Nanobody variants against an anti-sigma factor antagonist

The target was an anti-sigma factor antagonist from Gammaproteobacteria.

Target sequence: MSILSSKEAGVLIVMPGIRLDTQSAPETDQLIVDAITRGETRVLVDFAQTGYISSAGLRVLLKATKQLKQSGGAFGLCNANEQIREVLEISGFATIIACYASLDEALQALSA

Starting nanobody, numbered sequentially along the chain: EVQLVESGGGLVQAGGSLRLSCVASGITLGEYATAWYRQPPGNERDWVATILDEFTFYADSVKGRFTVSRDNAKNTLYLQMNSLEPEDTATYYCWDIDYDIWGQGTLVTVSS

Here is the predicted structure of the unmutated complex.
């Protein structure tokens, strides 16, 4: 329930709360889906406040990746802590979703 | 009690095929990201493939040769391995991301 969003340099930045899991994933998914439907083509998930991700959270990221690829847009992640980065690597998702170390790097890559 | 049990390993000649199974109890595999890993002798575990819903992901070294699948009715994860090479020799494990559990592994030996 503490999801935040903002827009910078043409990129929609979505910041999940402390957990992206079964409880918070539906709200995160709805925010991203609504934005894509309204025409956003560049979406970034910023994990600066997020300490944990579950399969439900991964499902949201995967859906967003697919939807934005179909529309010719771009999707990325940034600021993953060590635990989240490990999950993304171990699950294989790091091979298909662009992961940036910082918000600034992500914005440079996605705003082009 | 949550358990993952791998089976189907064995000795196979290069160029051959083998199908591994991972049977889960205490969890429903279809709700979670589930992966295959392998640990070559004397080395660390390497990611092989992941499945979540209809999405499948593969390490570059196995793309086109290995196929991960799941039978939800049997609560079983499969890895079909074709065109096996000696470098595929390893103990193969299945892993569930949300429960962070591993099976005991099944040994695959590929002889030249």
């Amino acid at each position: 329930m503490s999801i935040l969003s903002s827009k910078e340099a043409g990129v929609l930045i979505v910041m999940p709360g402390i957990r992206l899991d079964t409880q918070s994933a539906p709200e995160t998914d709805q925010l991203i889906v609504d934005a894509i439907t309204r025409g956003e083509t560049r979406v970034l998930v910023d994990f600066a406040q997020t300490g944990y991700i579950s399969s439900a959270g991964l499902r949201v990221l995967l859906k967003a990746t697919k939807q934005l690829k179909q529309s010719g847009g771009a999707f990325g992640l940034c600021n993953a802590n060590e635990q989240i980065r490990e999950v993304l690597e171990i699950s294989g998702f790091a091979t298909i979703i662009a992961c940036y170390a910082s918000l600034d790097e992500a914005l440079q890559a996605l705003s082009a | 009690e949550v358990q993952l049990v791998e089976s189907g390993g064995g000795l196979v000649q290069a160029g051959g095929s083998l199908r591994l199974s991972c049977v889960a109890s205490g969890i429903t595999l279809g709700e979670y990201a589930t992966a295959w890993y392998r640990q070559p002798p004397g080395n660390e575990r390497d990611w092989v493939a992941t499945i979540l819903d209809e999405f499948t992901f593969y390490a570059d070294s196995v793309k086109g040769r290995f196929t991960v699948s799941r039978d939800n009715a049997k609560n079983t994860l499969y890895l079909q391995m074709n065109s096996l090479e000696p470098e595929d020799t390893a103990t193969y494990y299945c892993w569930d991301i949300d429960y962070d559990i591993w099976g005991q592994g099944t040994l695959v030996t590929v002889s030249s």

All structures and outcomes were computed, so each change in binding is a prediction rather than a measurement.

Y32A, in the binder's CDR1, was disfavored by the calculation. The tyrosine had rested against target S55, whereas alanine only grazed S55 and R59, and binder F55 lost contact with target K66. A methyl group was probably too small to cover this part of the target helix. The starting sequence remained the working design.

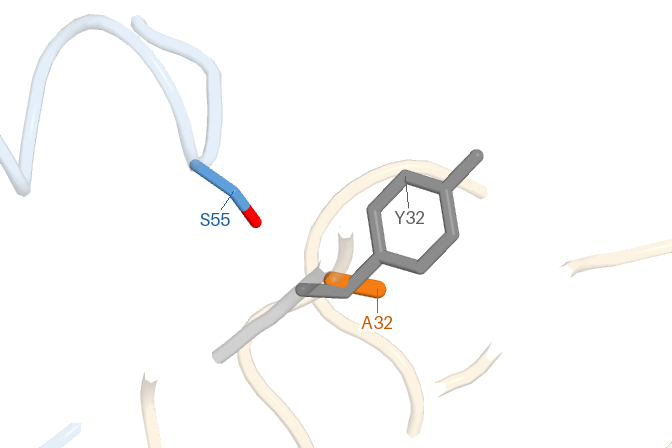
Y32A beside target S55, with the old side chain in gray, the new one in orange and the target in blue. Here and below, any dashes link polar atoms that lie close in one sampled model; only those that persist from model to model count as bonds in the text.

T50Q, in CDR2, was predicted to diminish binding sharply. Threonine had lain against target S91 and hydrogen-bonded to its backbone. With glutamine, the binder could not be placed reliably, leaving no new contacts to interpret. Glutamine can also form hydrogen bonds, but it may be too long for such a close approach to the target's main chain.

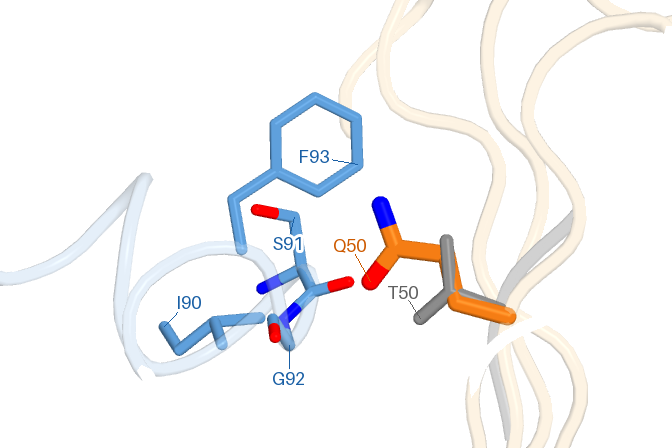
T50Q laid onto the earlier design's pose, with target I90, S91, G92 and F93.

I97L, in CDR3, was predicted to boost binding. Isoleucine had touched target V87; leucine kept that contact and also reached S54 and L58. Framework W47 of the binder gained contact with target I90 and a hydrogen bond to its backbone, while binder F55 left target K66. Leucine is the same size as isoleucine but branches farther from the backbone, which apparently suited the nonpolar surface formed by target L58 and V87. This variant became the working design.

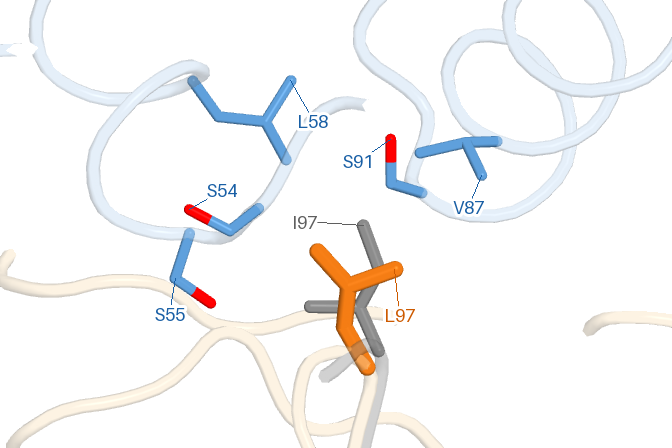
I97L among target S54, S55, L58, V87 and S91.

For T28I+Y32H+F57G+L97N, spanning all three CDRs, the predicted effect was negative. Glycine gave up the contacts of binder F57 with target L62, G92, F93 and I96. Polar asparagine only skimmed the patch that leucine had occupied, and histidine brushed target S55 and R59 where tyrosine had leaned on S55. Binder position 28 made no consistent contact either way. Lost nonpolar packing was a plausible cause, though no single replacement could be blamed.

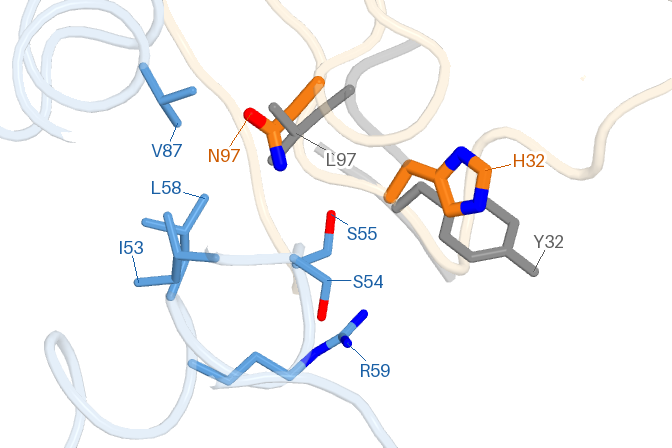
L97N and Y32H with target I53, S54, S55, L58, R59 and V87.

A33Q+D53W, in CDR1 and CDR2, gave a much poorer predicted binder. Glutamine preserved the binder's backbone hydrogen bond to target S55. Tryptophan still touched target R59 but, being uncharged, could not keep aspartate's salt bridge. Binder E54 formed a bridge to that arginine instead, while binder E31 lost its hydrogen bond to it and binder W47 disengaged from target I90. Either the rearrangement around the arginine or the added bulk at binder position 33 could have been responsible.

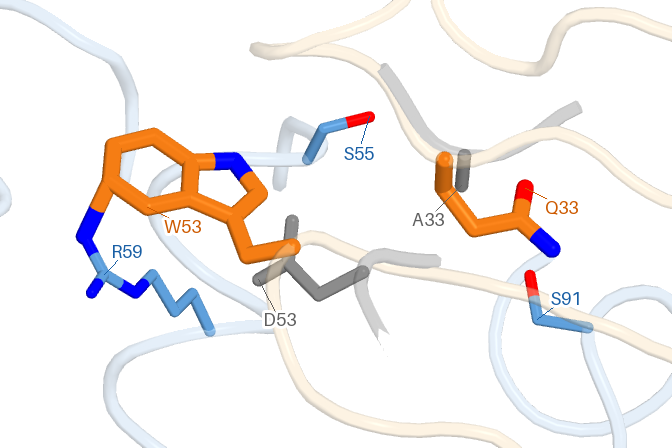
D53W and A33Q near target S55, R59 and S91.

T34H+L97K was predicted to be deleterious. Neither residue at CDR1 position 34 engaged the target consistently. Lysine retained leucine's contacts with target S54, L58 and V87 and added a hydrogen bond to the I53 backbone, but binder W47 lost its hold on target I90 and S91. Placing a charge beside a nonpolar patch may have cost more than the new bond returned, although lysine was not tested alone.

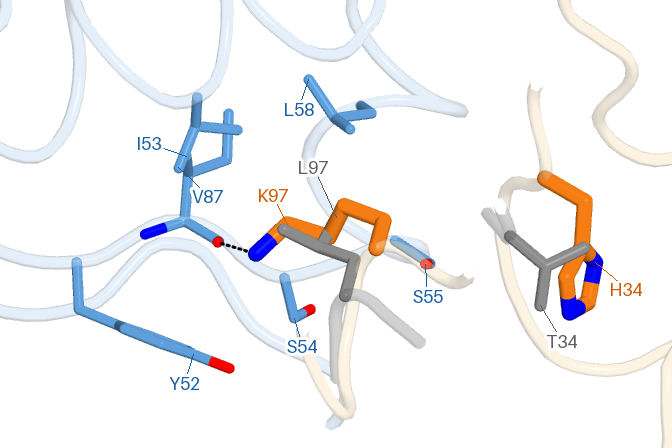
L97K and T34H, shown with target Y52 through S55, L58 and V87.

The calculation disfavored A33S, in CDR1. Serine kept the hydrogen bond to target S55, which comes from the binder's backbone and needs no hydroxyl. Elsewhere, binder L52 and F55 gained contacts with target L62 and K66, respectively, and binder W47 no longer nestled against target I90. These mixed shifts did not explain the result. Possibly the hydroxyl was partly shielded from water without finding a partner.

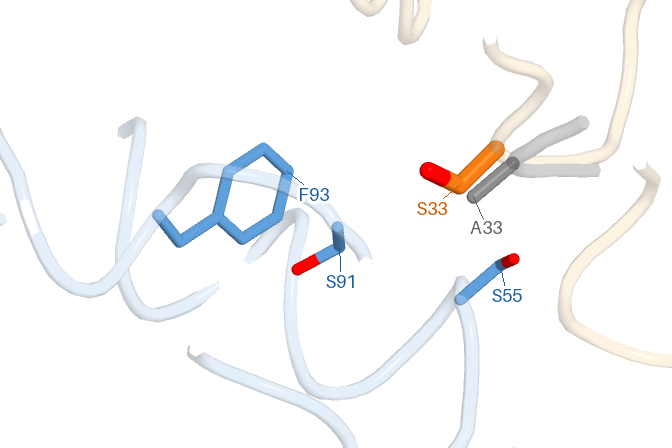
A33S with target S55, S91 and F93.

T50I+L97K was a poorer predicted binder than the working design. Isoleucine maintained threonine's contact with target S91 and extended to F93. Lysine again bonded to the backbone of target I53 while keeping leucine's contacts, and binder W47 again lost its hydrogen bond to target I90. Both lysine variants had now fallen short despite new contacts, which cast suspicion on the charge and left the effect of T50I unresolved.

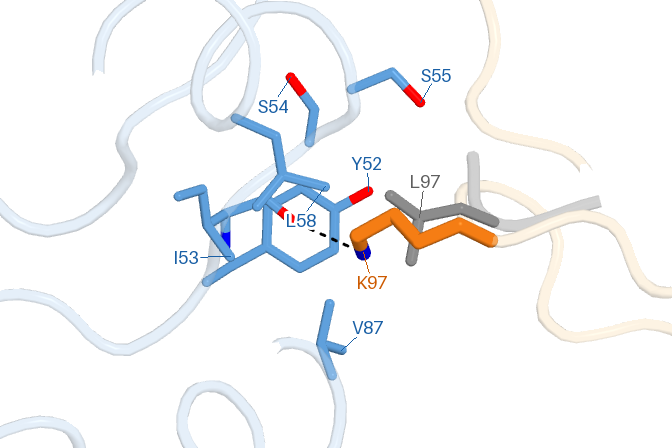
L97K alongside target Y52 through S55, L58 and V87.

The predicted effect of E31Y+T50Q was strongly negative. In the working design, the backbone of CDR1 residue E31 bonded to target R59, and binder T50 sat against target S91. The variant had no dependable bound arrangement. Since T50Q alone had behaved the same way, glutamine was probably sufficient to cause this, and little could be learned about the tyrosine.

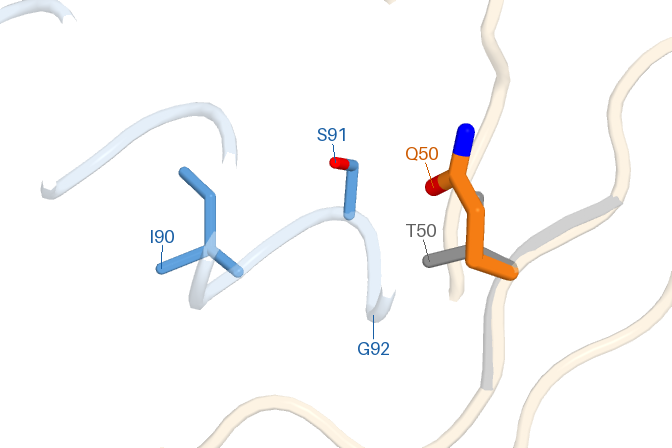
T50Q superimposed on the earlier design's pose, near target I90, S91 and G92.

D53E, in CDR2, was predicted to diminish binding. Glutamate preserved both the packing and the salt bridge with target R59. Binder W47, however, lost its interactions with target I90, even as binder L52 and W95 picked up target L62 and S91, respectively. Matching the charge was not enough; the extra methylene may have shifted how the binder sat.

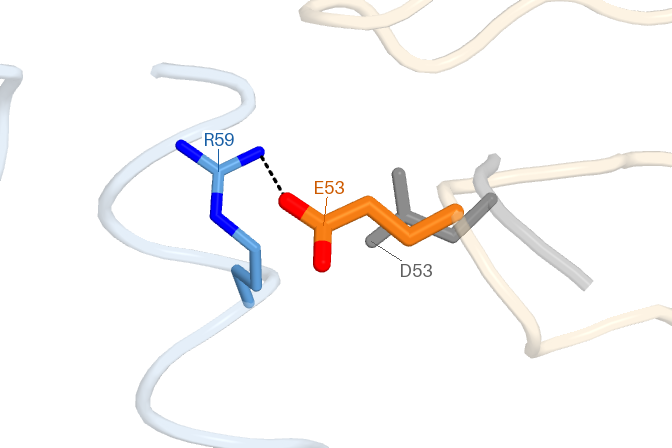
D53E next to target R59.

L97F+D98S, in CDR3, was heavily disfavored by the calculation. Binder D98 had contacted target S54 and S55, hydrogen-bonding to both the backbone and side chain of S55, next to the patch held by binder L97. The variant's position on the target was uncertain. Phenylalanine may have crowded that patch, or serine may have been unable to stand in for the carboxylate; the effects could not be separated.

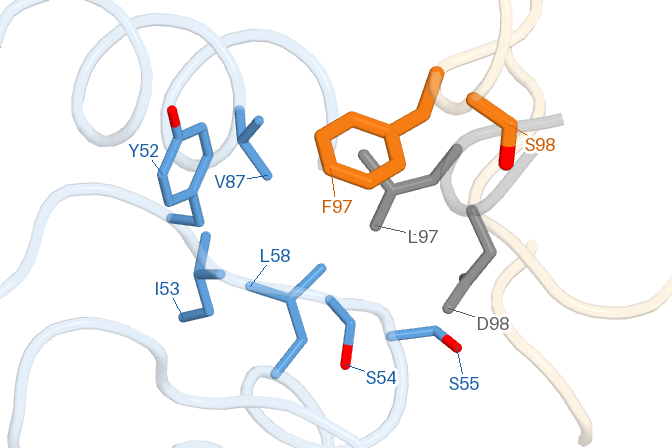
L97F and D98S with target Y52 through S55, L58 and V87.

F57N+D98W was predicted to be highly deleterious. It removed both the CDR2 ring that had covered target L62, G92, F93 and I96 and the CDR3 carboxylate bonded to target S55. No trustworthy complex emerged. A polar amide facing a hydrophobic surface and a bulky ring at a polar site were both plausible mismatches.

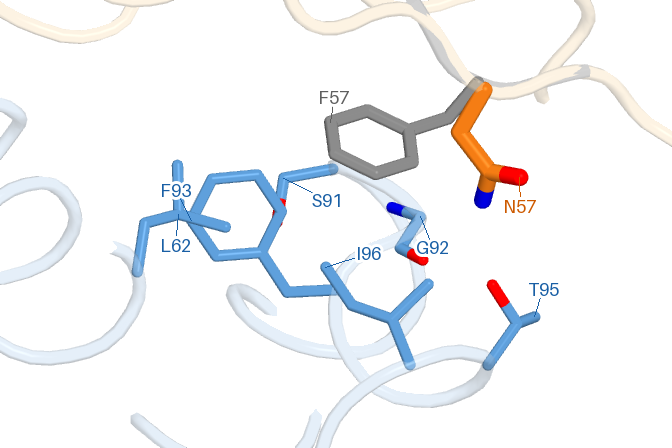
F57N laid onto the earlier design's pose, with target L62, S91, G92, F93, T95 and I96.

D98L gave a far poorer predicted binder. Leucine resembles aspartate in shape, but its side chain cannot accept hydrogen bonds from target S55, and the variant's binding mode was unresolved. This isolated the importance of binder D98. Target S55 lies where a loop enters a helix, and the exposed backbone NH groups at such sites often suit a carboxylate, which could explain why serine, tryptophan and leucine variants all fared badly.

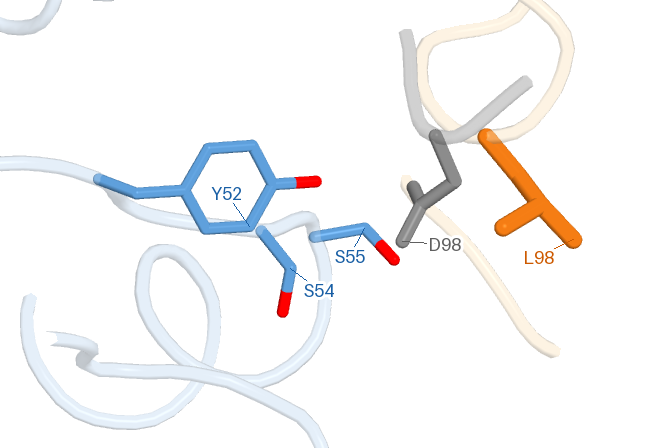
D98L beside target Y52, S54 and S55.

E54D+F57L, both in CDR2, was favored by the calculation. Leucine kept phenylalanine's contacts with target G92 and I96 but relinquished L62 and F93, while nearby binder F55 gained target F93 and I96. Binder W47 eased away from target I90, and neither acid at binder position 54 made a lasting contact. A smaller, still hydrophobic residue may have let the F55 ring settle in, though an indirect contribution from E54D could not be excluded. Both replacements entered the working design.

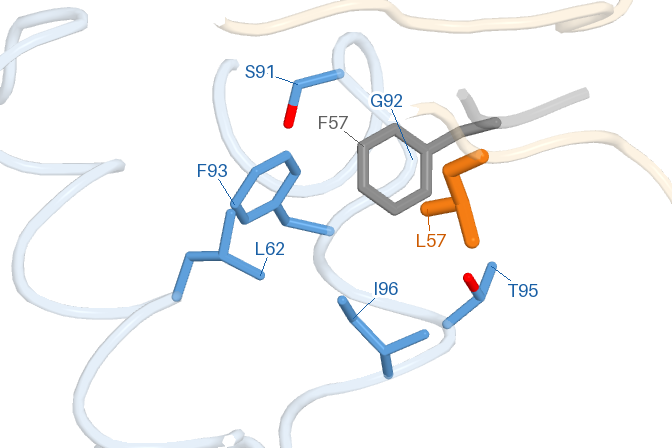
F57L among target L62, S91, G92, F93, T95 and I96.

Y32H was predicted to be beneficial. By now the CDR1 tyrosine only brushed target S55 and R59. Histidine lightly touched S55 alone, and binder D98 lost its contact with target S54, so the contacts offered no explanation for the gain. The same replacement had appeared earlier in a disfavored combination, where its companions or the different background may have masked a benefit. It was carried forward.

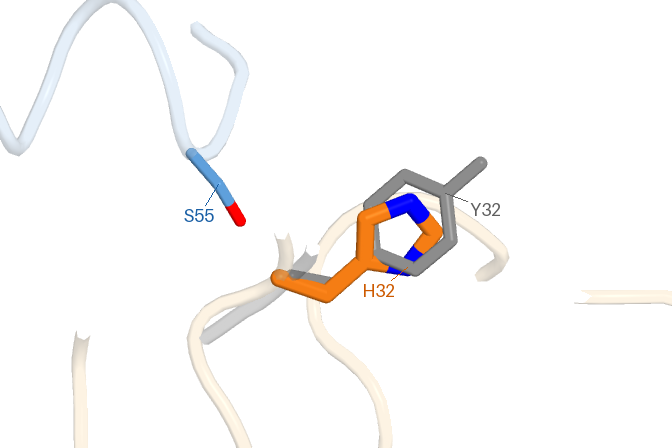
Y32H near target S55.

For L29I+E31D+A33V+D100N, in CDR1 and CDR3, the predicted effect was positive. Valine retained the backbone hydrogen bond to target S55 and added packing against S55 and L58, while binder L52 withdrew from that leucine. Binder D31 preserved the backbone bond to target R59, and binder positions 29 and 100 had no persistent contact before or after. A compact nonpolar group plausibly suited binder position 33 better than serine or glutamine had, but valine's share of the gain was not isolated. All four replacements were kept.

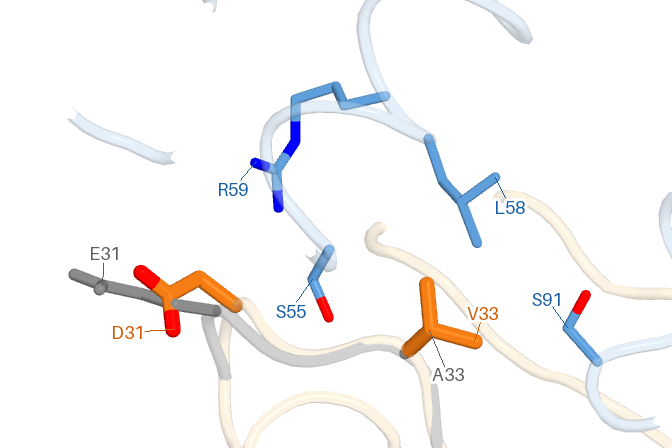
A33V and E31D with target S55, L58, R59 and S91.

The best design overall carried L29I+E31D+Y32H+A33V+E54D+F57L+I97L+D100N. It was a far better predicted binder than the start, with a confidently modelled interface.

Final sequence: EVQLVESGGGLVQAGGSLRLSCVASGITIGDHVTAWYRQPPGNERDWVATILDDFTLYADSVKGRFTVSRDNAKNTLYLQMNSLEPEDTATYYCWDLDYNIWGQGTLVTVSS

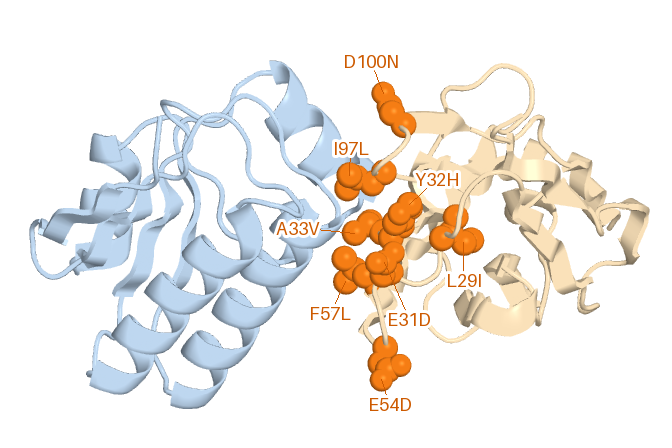
The final complex, with the target in pale blue, the binder in pale orange and side chains that differ from the start as orange spheres.

Taken together, the predictions favored short polar anchors around closely fitted hydrophobic residues. The anchors were aspartate at binder position 98 for target S55, aspartate at 53 for target R59, and threonine at 50 for the backbone of target S91. The binder's main chain at 31 and 33 supplied further hydrogen bonds to target R59 and S55.

For the nonpolar surface, the predictions favored leucine at binder position 97 against target L58 and V87. Within combinations, they also favored valine at 33 against target L58, and leucine at 57 sharing the target's G92, F93 and I96 patch with binder F55. Histidine was preferred at the lightly engaged binder position 32. Binder L52 lay against target R59 and F93, and the binder's aromatic Y37, W47, W95 and W102 lined target I90 through G92, but none of these was varied.

The predictions argued most strongly against replacing binder D98 or putting glutamine at 50, and also against glutamate at 53, serine at 33 and alanine at 32. Less certainly, because the evidence came from combinations, they discouraged polar, charged or aromatic residues at binder position 97 and the loss of a hydrophobic side chain at 57.